Substitutions in a nanobody directed at a Chloroflexota AAA family ATPase

Target, an AAA family ATPase from Chloroflexota (possibly a single domain): MPGAVEPSHPRIAIVGPCGAGKSTLAAGLSARHFNAHQIAQEHSYVPNMWQVVSKPDILIYLDASFESCNQRKRLDWNLKDHAEQIHRLRHAREYCEIYILTDGLTPDEILTHAVQALEGLI

Starting nanobody: QVQLQESGGGLVQPGGSLRLSCAASGFPINTAAMSWVRQAPEKGLEWVSTIFRSADLTYYKDSVKGRFTVSRDNAKNTLYLQMNSLKPEDAAQYYCARETIVVIDGELDLRILRGQGTQVTVSS

Predicted starting complex, target first:
């Protein structure tokens, strides 16, 4: 029987286009004892896969321009590839609780802003 | 068209109870974390309670814990706030909200989708 005690830690999912820093943020949040994981929504033709696969309590959307993604990724990457990933992410973009534009930010700055946003939400 | 419509407010005596409702249209209410916020005259918006996508994950402002209960009915696409042991300081316009924290250029901005609100008045 669940008691009237403190709720469990919320499950946090991170989505965003390739190069937005999802895995780095997930690792940083986990090191701070958040229950965080990334979901490869940018590779899915099912727009709400993020919700079906993990049922997260909090969704963080890390956004990045094509230019930022291209600079961070060493793969050949074109604007059409980026636009298709953004399209696959449209449902997650509408329903995220935290949106972070990562352009011009370091991984540490992204982590700091994510923690600030999480503390303001929880 | 996404819309939220609050109802169930009214006038009660201190110690009384009210149940607020928030009918959502244009999206399934369990796809988003939902909050109750309130605004008293000449004051800013004050967070009251949040229910996450897991219905058993609920958070409350300290001053309402044990008196207020947030819940939702997915079949009716409706969010509820049960308010017991009401105090004069609980008098406010109450809104249900879908909140997004937006970080652009390192600035945190709170974006709120809410309805017109419903008035709760507590007087002896």
């Amino acid at each position: 029987m669940p008691g009237a005690v403190e709720p469990s830690h919320p499950r946090i999912a991170i989505v965003g286009p390739c190069g937005a820093g999802k895995s780095t943020l997930a690792a940083g949040l986990s090191a701070r004892h958040f229950n965080a994981h990334q979901i490869a929504q940018e590779h899915s033709y099912v727009p709400n896969m993020w919700q079906v696969v993990s049922k997260p309590d909090i969704l963080i959307y890390l956004d990045a321009s094509f230019e930022s993604c291209n600079q961070r990724k060493r793969l050949d990457w074109n604007l059409k590839d980026h636009a298709e990933q953004i399209h696959r992410l449209r449902h997650a973009r509408e329903y995220c609780e935290i949106y972070i534009l990562t352009d011009g930010l370091t991984p540490d700055e992204i982590l700091t802003h994510a923690v600030q946003a999480l503390e303001g939400l929880i | 068209q996404v819309q939220l419509q609050e109802s169930g407010g009214g006038l009660v005596q201190p110690g009384g109870s009210l149940r607020l409702s928030c009918a959502a249209s244009g999206f399934p209410i369990n796809t988003a974390a939902m909050s109750w916020v309130r605004q008293a005259p000449e004051k800013g918006l004050e967070w009251v309670s949040t229910i996450f996508r897991s219905a058993d994950l609920t958070y409350y402002k300290d001053s309402v814990k044990g008196r207020f209960t947030v819940s939702r009915d997915n079949a009716k696409n409706t969010l509820y706030l049960q308010m017991n042991s009401l105090k004069p300081e609980d008098a406010a316009q109450y809104y249900c909200a879908r909140e997004t924290i937006v970080v652009i250029d390192g600035e945190l901005d709170l974006r709120i989708l809410r309805g017109q609100g419903t008035q709760v008045t507590v007087s002896s």

The site comprises target strands I58–L59 and I98–L101, adjoining loop residues including D57 and E97, and helices bearing W50, Y95, H113 and L121. The binder's CDR1 lies against target Y95, CDR2 sits around target D57, and CDR3 pairs its backbone with target residues 97–101. Numbering is sequential along each chain and follows no antibody scheme.

Every structure and binding outcome described here is computed, not measured. Each variant is compared with the reference, the best design so far, which is initially the starting nanobody.

Variant 1 combines A32K, F52Y and R53W, and scoring suggests much poorer binding. In the reference, binder R53 forms a salt bridge with target E97 and hydrogen bonds to the target backbone at P56, D57 and Y95, while binder F52 rests on target D57 and I58. The variant cannot be placed reliably. Tryptophan could not reproduce arginine's polar network, a plausible cause, although the other substitutions may contribute.

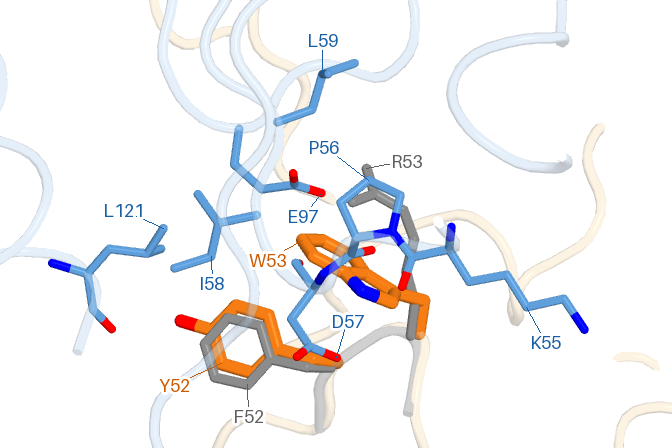
R53W and F52Y are overlaid on the reference pose near target D57, I58 and E97, with old side chains gray, new ones orange and target residues blue. Throughout, dashed lines are the polar contacts of just the one model drawn; only those that persist from model to model count as bonds in the text.

Variant 2, with F52E, T58M and V102Y, is predicted to bind far worse. No dependable pose emerges. Glutamate would put a negative charge beside target D57 in place of an aromatic ring, and tyrosine may be too large where binder V102 meets target Y99. Binder T58 has no consistent contact to lose.

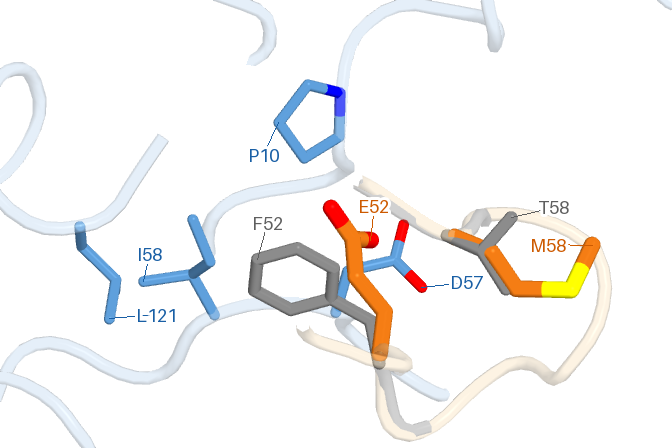
F52E and T58M are overlaid on the reference pose with target P10, D57, I58 and L121.

Carrying T31S, V103F and G106Y, variant 3 is expected to be a much weaker binder than the reference. It adopts another pose, in which binder residue 31 leaves target Q51 and Y95, and binder residue 103 loses its backbone hydrogen bonds to target Y99 and L101. Phenylalanine may not fit against target I100 and H113 with the strands paired.

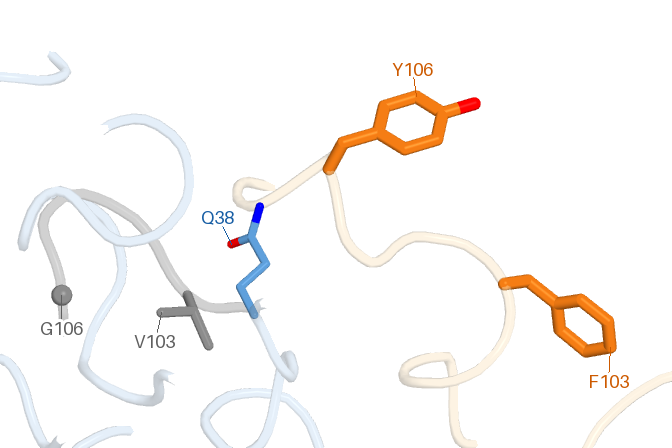
V103F and G106Y are shown with target Q38, with the reference laid onto the variant's pose.

Scoring A33P, Y59F and G106K, variant 4, suggests far poorer binding. The backbone hydrogen bond from binder A33 to target E97 disappears, and binder residue 59 moves from target I122 to V46 and V52 in a different pose. Proline lacks an amide hydrogen and restricts the backbone, so it may be unsuited to position 33.

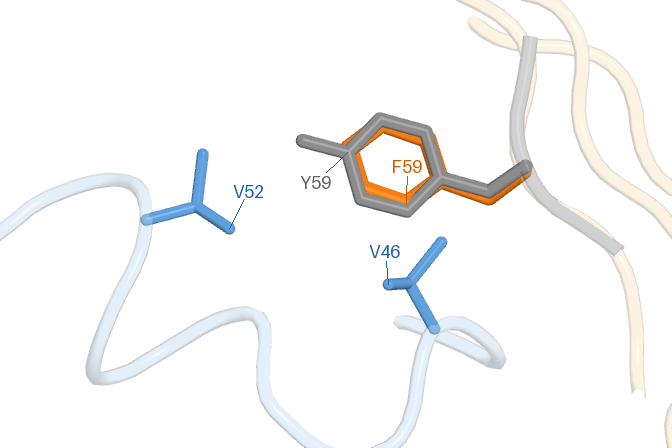
Y59F is shown with target V46 and V52, with the reference laid onto the variant's pose.

Variant 5, with F52R, S54W and L57M, binds much worse in the prediction. All three original side chains or their backbones touch target D57, binder S54 through a backbone hydrogen bond. Tryptophan could crowd this CDR2 turn, but the variant's pose is too uncertain to show it.

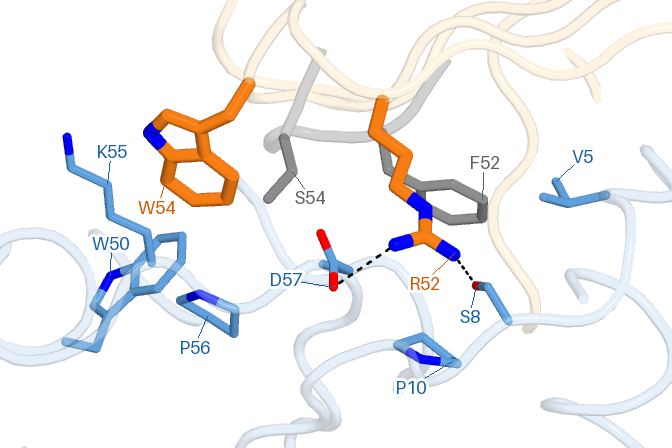
F52R and S54W are shown with target residues including P10, W50, P56 and D57.

Carrying F27R, T31F and R98Y, variant 6 is predicted to be a weaker binder than the reference. Binder F27, T31 and R98 all lie against target Y95, whereas none of their replacements holds a contact and the pose changes. Dismantling the cluster around this ring probably removes an anchor.

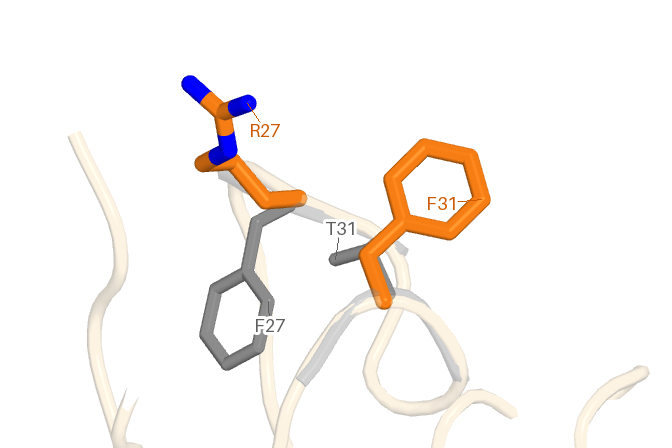
T31F and F27R are shown with the reference laid onto the variant's pose and no target residue near enough to draw.

For variant 7, scoring L57Y, R98Y and I101F suggests much poorer binding. Binder F101 keeps the backbone pairing with target E97 and Y99, and some new contacts form. However, binder residues 27 and 98 lose their packing against target Y95, and binder V102 and I104 leave target Y99 and L101, respectively. The larger rings may be accommodated at the expense of neighbouring contacts.

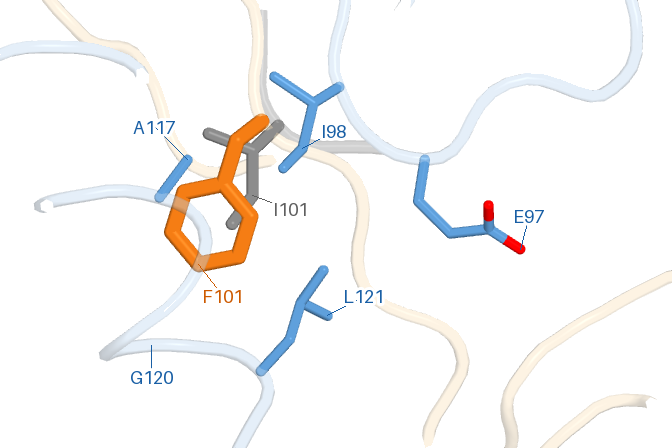
I101F is shown with target E97, I98, A117, G120 and L121.

Variant 8, with F52H, T58Y and T100Y, is modelled to bind far worse. Binder H52 hydrogen bonds to the backbone of target D57 but gives up phenylalanine's packing, while binder Y100 settles against target E97. Binder S54, Y59 and I104 lose contacts with target D57, I122 and Y99, respectively. The new interactions apparently do not repay these losses.

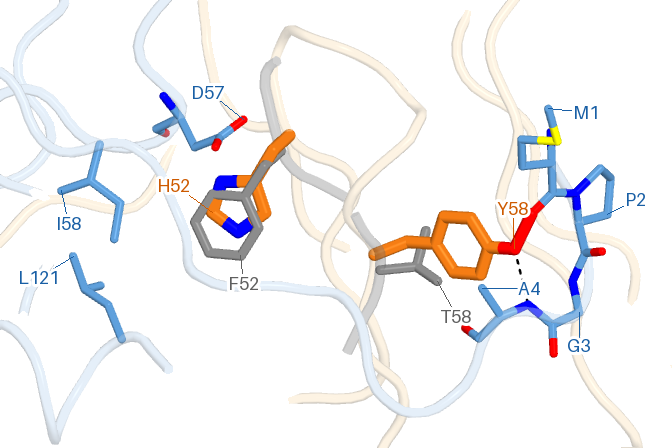
F52H and T58Y are shown with target M1–A4, D57, I58 and L121.

Carrying T31I, V102I and D109E, variant 9 is expected to be a far weaker binder. Isoleucine adds bulk where binder T31 meets target Q51 and Y95 and where binder V102 meets target Y99. Binder D109 has no stable partner. With no trustworthy pose, the contacts do not explain so large an effect from such modest changes.

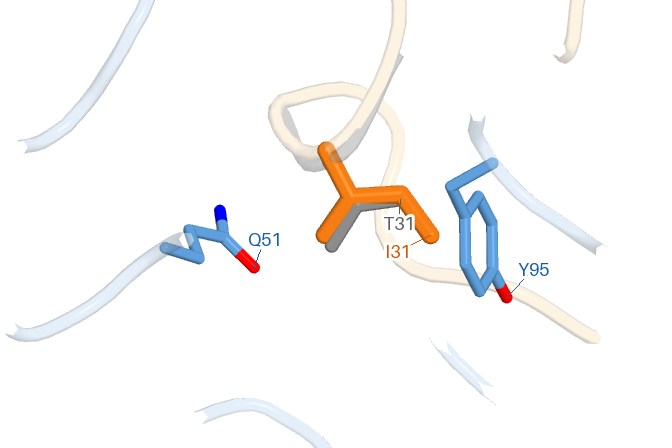
T31I is overlaid on the reference pose beside target Q51 and Y95.

Scoring T31V, S54N and E107L, variant 10, suggests better binding. Binder V31 stays against target Y95 but releases Q51, binder N54 only grazes target D57 without serine's backbone hydrogen bond, and binder residue 107 still has no regular partner. The contacts offer no clear explanation. Valine may suit the tyrosine ring by keeping threonine's shape without its hydroxyl, and removing a glutamate may help near an acidic site. All three substitutions pass into the new reference.

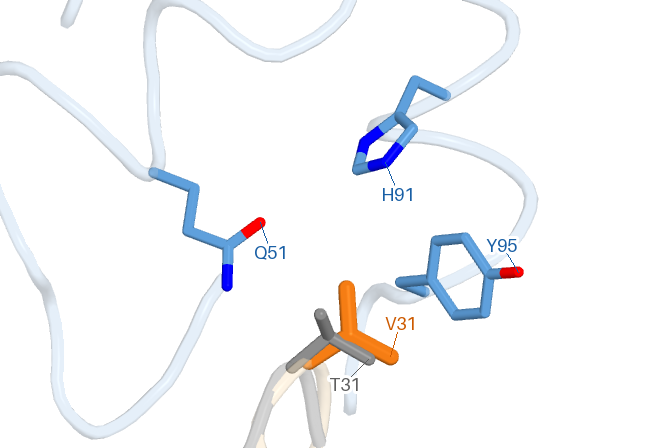
T31V is shown with target Q51, H91 and Y95.

Variant 11, with A32G, L57I and V103L, is predicted to bind much worse than this new reference. Its placement is uncertain. Glycine may loosen CDR1, and the other substitutions alter side-chain branching where binder L57 meets target P10 and D57 and binder V103 meets target I100 and H113.

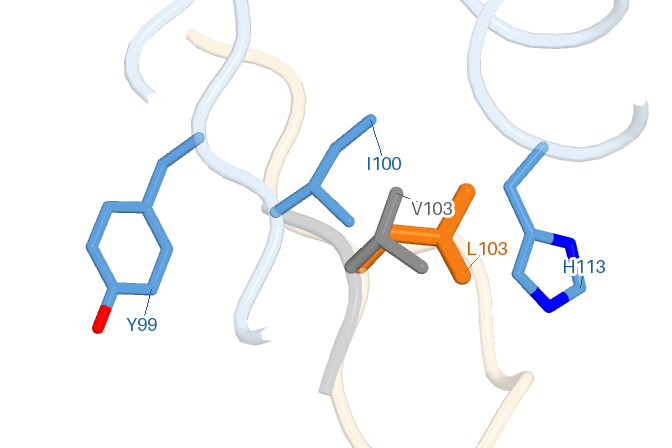
V103L is shown with target Y99, I100 and H113.

Carrying G26K, F27I and L57W, variant 12 is computed to be a much weaker binder. Again no pose is convincing. Isoleucine removes the aromatic ring that binder F27 sets against target Y95, lysine replaces a flexible glycine next to it, and tryptophan may overfill the space by target P10 and D57.

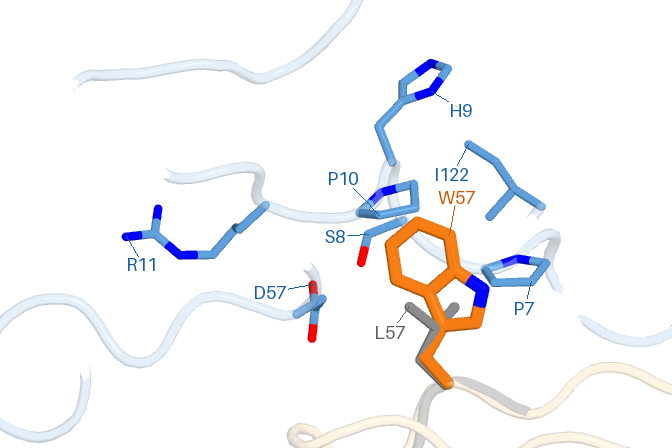
L57W is overlaid on the reference pose with target residues including H9, P10, D57 and I122.

For variant 13, scoring E99I, V103I and R111E suggests far better binding. Binder E111 forms a salt bridge with target R93, where arginine had no lasting contact. Binder I103 preserves the backbone pairing and offers slightly more hydrophobic surface to target I100 and H113. Binder I99 only brushes target C96 and E97, but removing a carboxylate near the latter may relieve repulsion. Elsewhere, binder A32 closes onto target Y95 and binder L108 leaves target A117. No single substitution can be credited, and all three enter the reference.

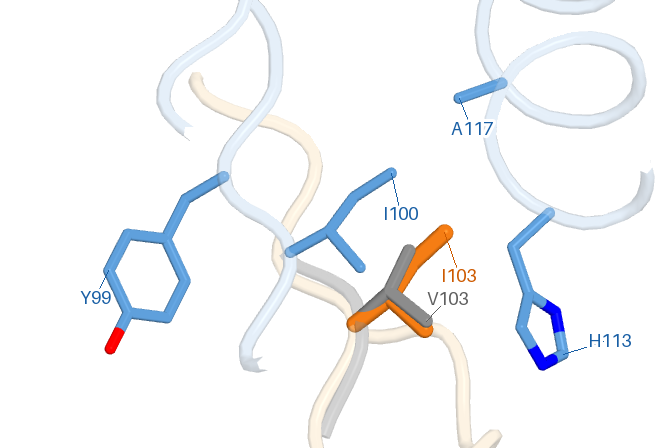
V103I is shown with target Y99, I100, H113 and A117.

Variant 14, with R53Y, V102I and L108I, is predicted to bind far worse. The whole network of binder R53 is lost, binder I102 leaves target Y99, and the pose shifts so that binder I108 pairs with the target backbone at Q38 and A40. Bonds from binder N30 to target Q51 and binder R98 to target E94 also break. As in variant 1, an aromatic residue seems a poor replacement for arginine.

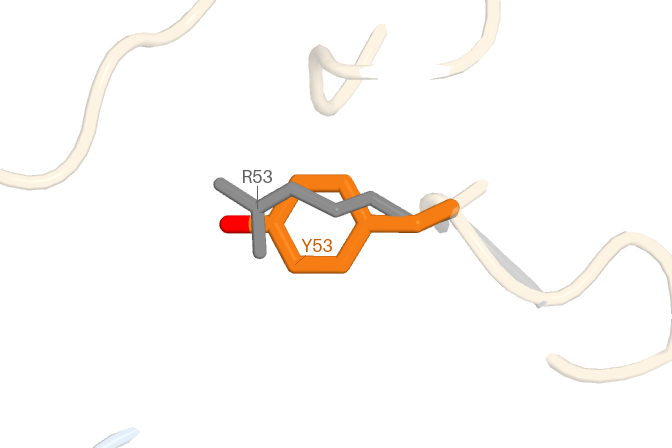
R53Y is shown with the reference laid onto the variant's pose and no target residue within drawing range.

Carrying G26Y, F52R and E111R, variant 15 is expected to bind about as well as the reference, which is retained. Binder R52 keeps contact with target I58 and hydrogen bonds to the backbone of target L121, while binder Y26 only skims target Y95. The salt bridge to target R93 disappears, as does the contact of binder L57 with target P10. Either that bridge contributes little or the other changes offset its loss. F52R alone is therefore unlikely to explain variant 5.

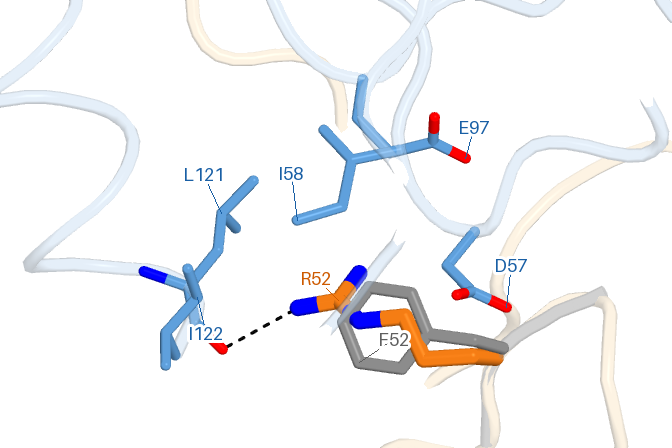
F52R is shown with target D57, I58, E97, L121 and I122.

Scoring A32G, F52H and G106H, variant 16, suggests much poorer binding. Binder G32 lacks the methyl group that alanine offers to target Y95, and binder H52 stays against target I58 but not D57. Binder H106 gains contacts with target L105, E109 and H113, including a hydrogen bond to H113, but these apparently do not compensate.

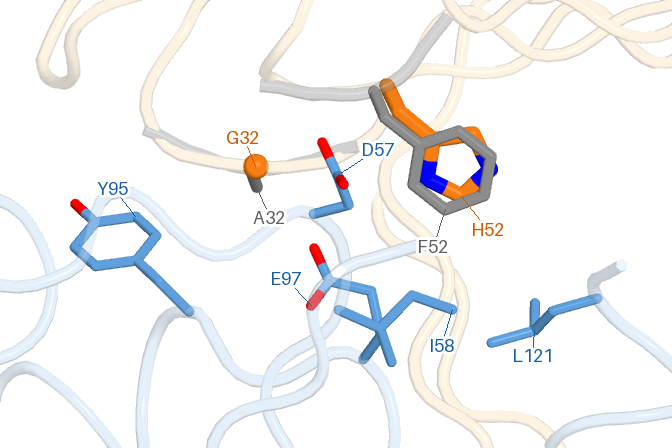
F52H and A32G are shown with target D57, I58, Y95, E97 and L121.

The best design overall is variant 13, which carries T31V, S54N, E99I, V103I, E107L and R111E and is predicted to bind far better than the starting nanobody, with a confidently modelled interface.

Its sequence is: QVQLQESGGGLVQPGGSLRLSCAASGFPINVAAMSWVRQAPEKGLEWVSTIFRNADLTYYKDSVKGRFTVSRDNAKNTLYLQMNSLKPEDAAQYYCARITIVIIDGLLDLEILRGQGTQVTVSS

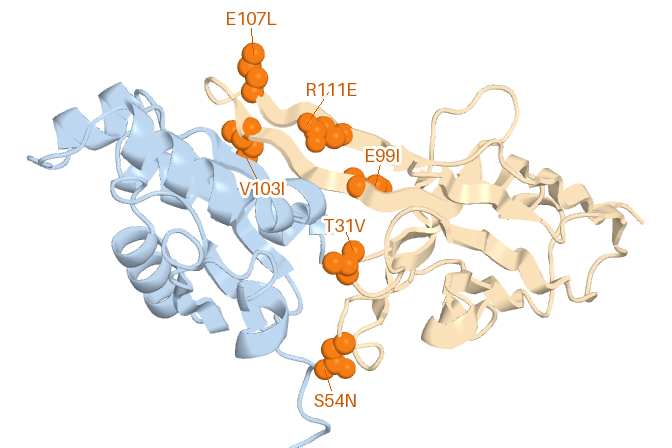
The final complex is shown with the target pale blue, the binder pale orange and side chains that differ from the start as orange spheres.

The predictions favor a binder that holds three parts of this target together. In CDR3, binder residues 101 and 103 pair with the target backbone at E97, Y99 and L101, and β-branched aliphatic residues suit this strand, with isoleucine at 101, 103 and 104 and valine at 102. In CDR2, binder R53 ties target E97 to the nearby backbone, supported by leucine at 57, tyrosine at 59 and phenylalanine, or possibly arginine, at 52. Around target Y95, the favored binder residues are aromatic F27, compact V31 and A32, and R98, which also bridges to target E94. Binder A33 adds a backbone bond to target E97. Nonpolar residues at binder 99 and 107 accompany the predicted gains, as does glutamate at 111, though its salt bridge may be dispensable.

Because the substitutions come in groups, the cautions about individual binder positions are inferences. The predictions disfavor aromatic replacements at 53, 98, 101 and 103, leucine at 103, isoleucine at 102, glycine at 32, proline at 33, histidine or glutamate at 52, and the replacements tried for F27, L57 and G106. Overall, they favor preserving the strand pairing, the arginine network and the cluster around target Y95 over adding bulky side chains that make new contacts at the rim.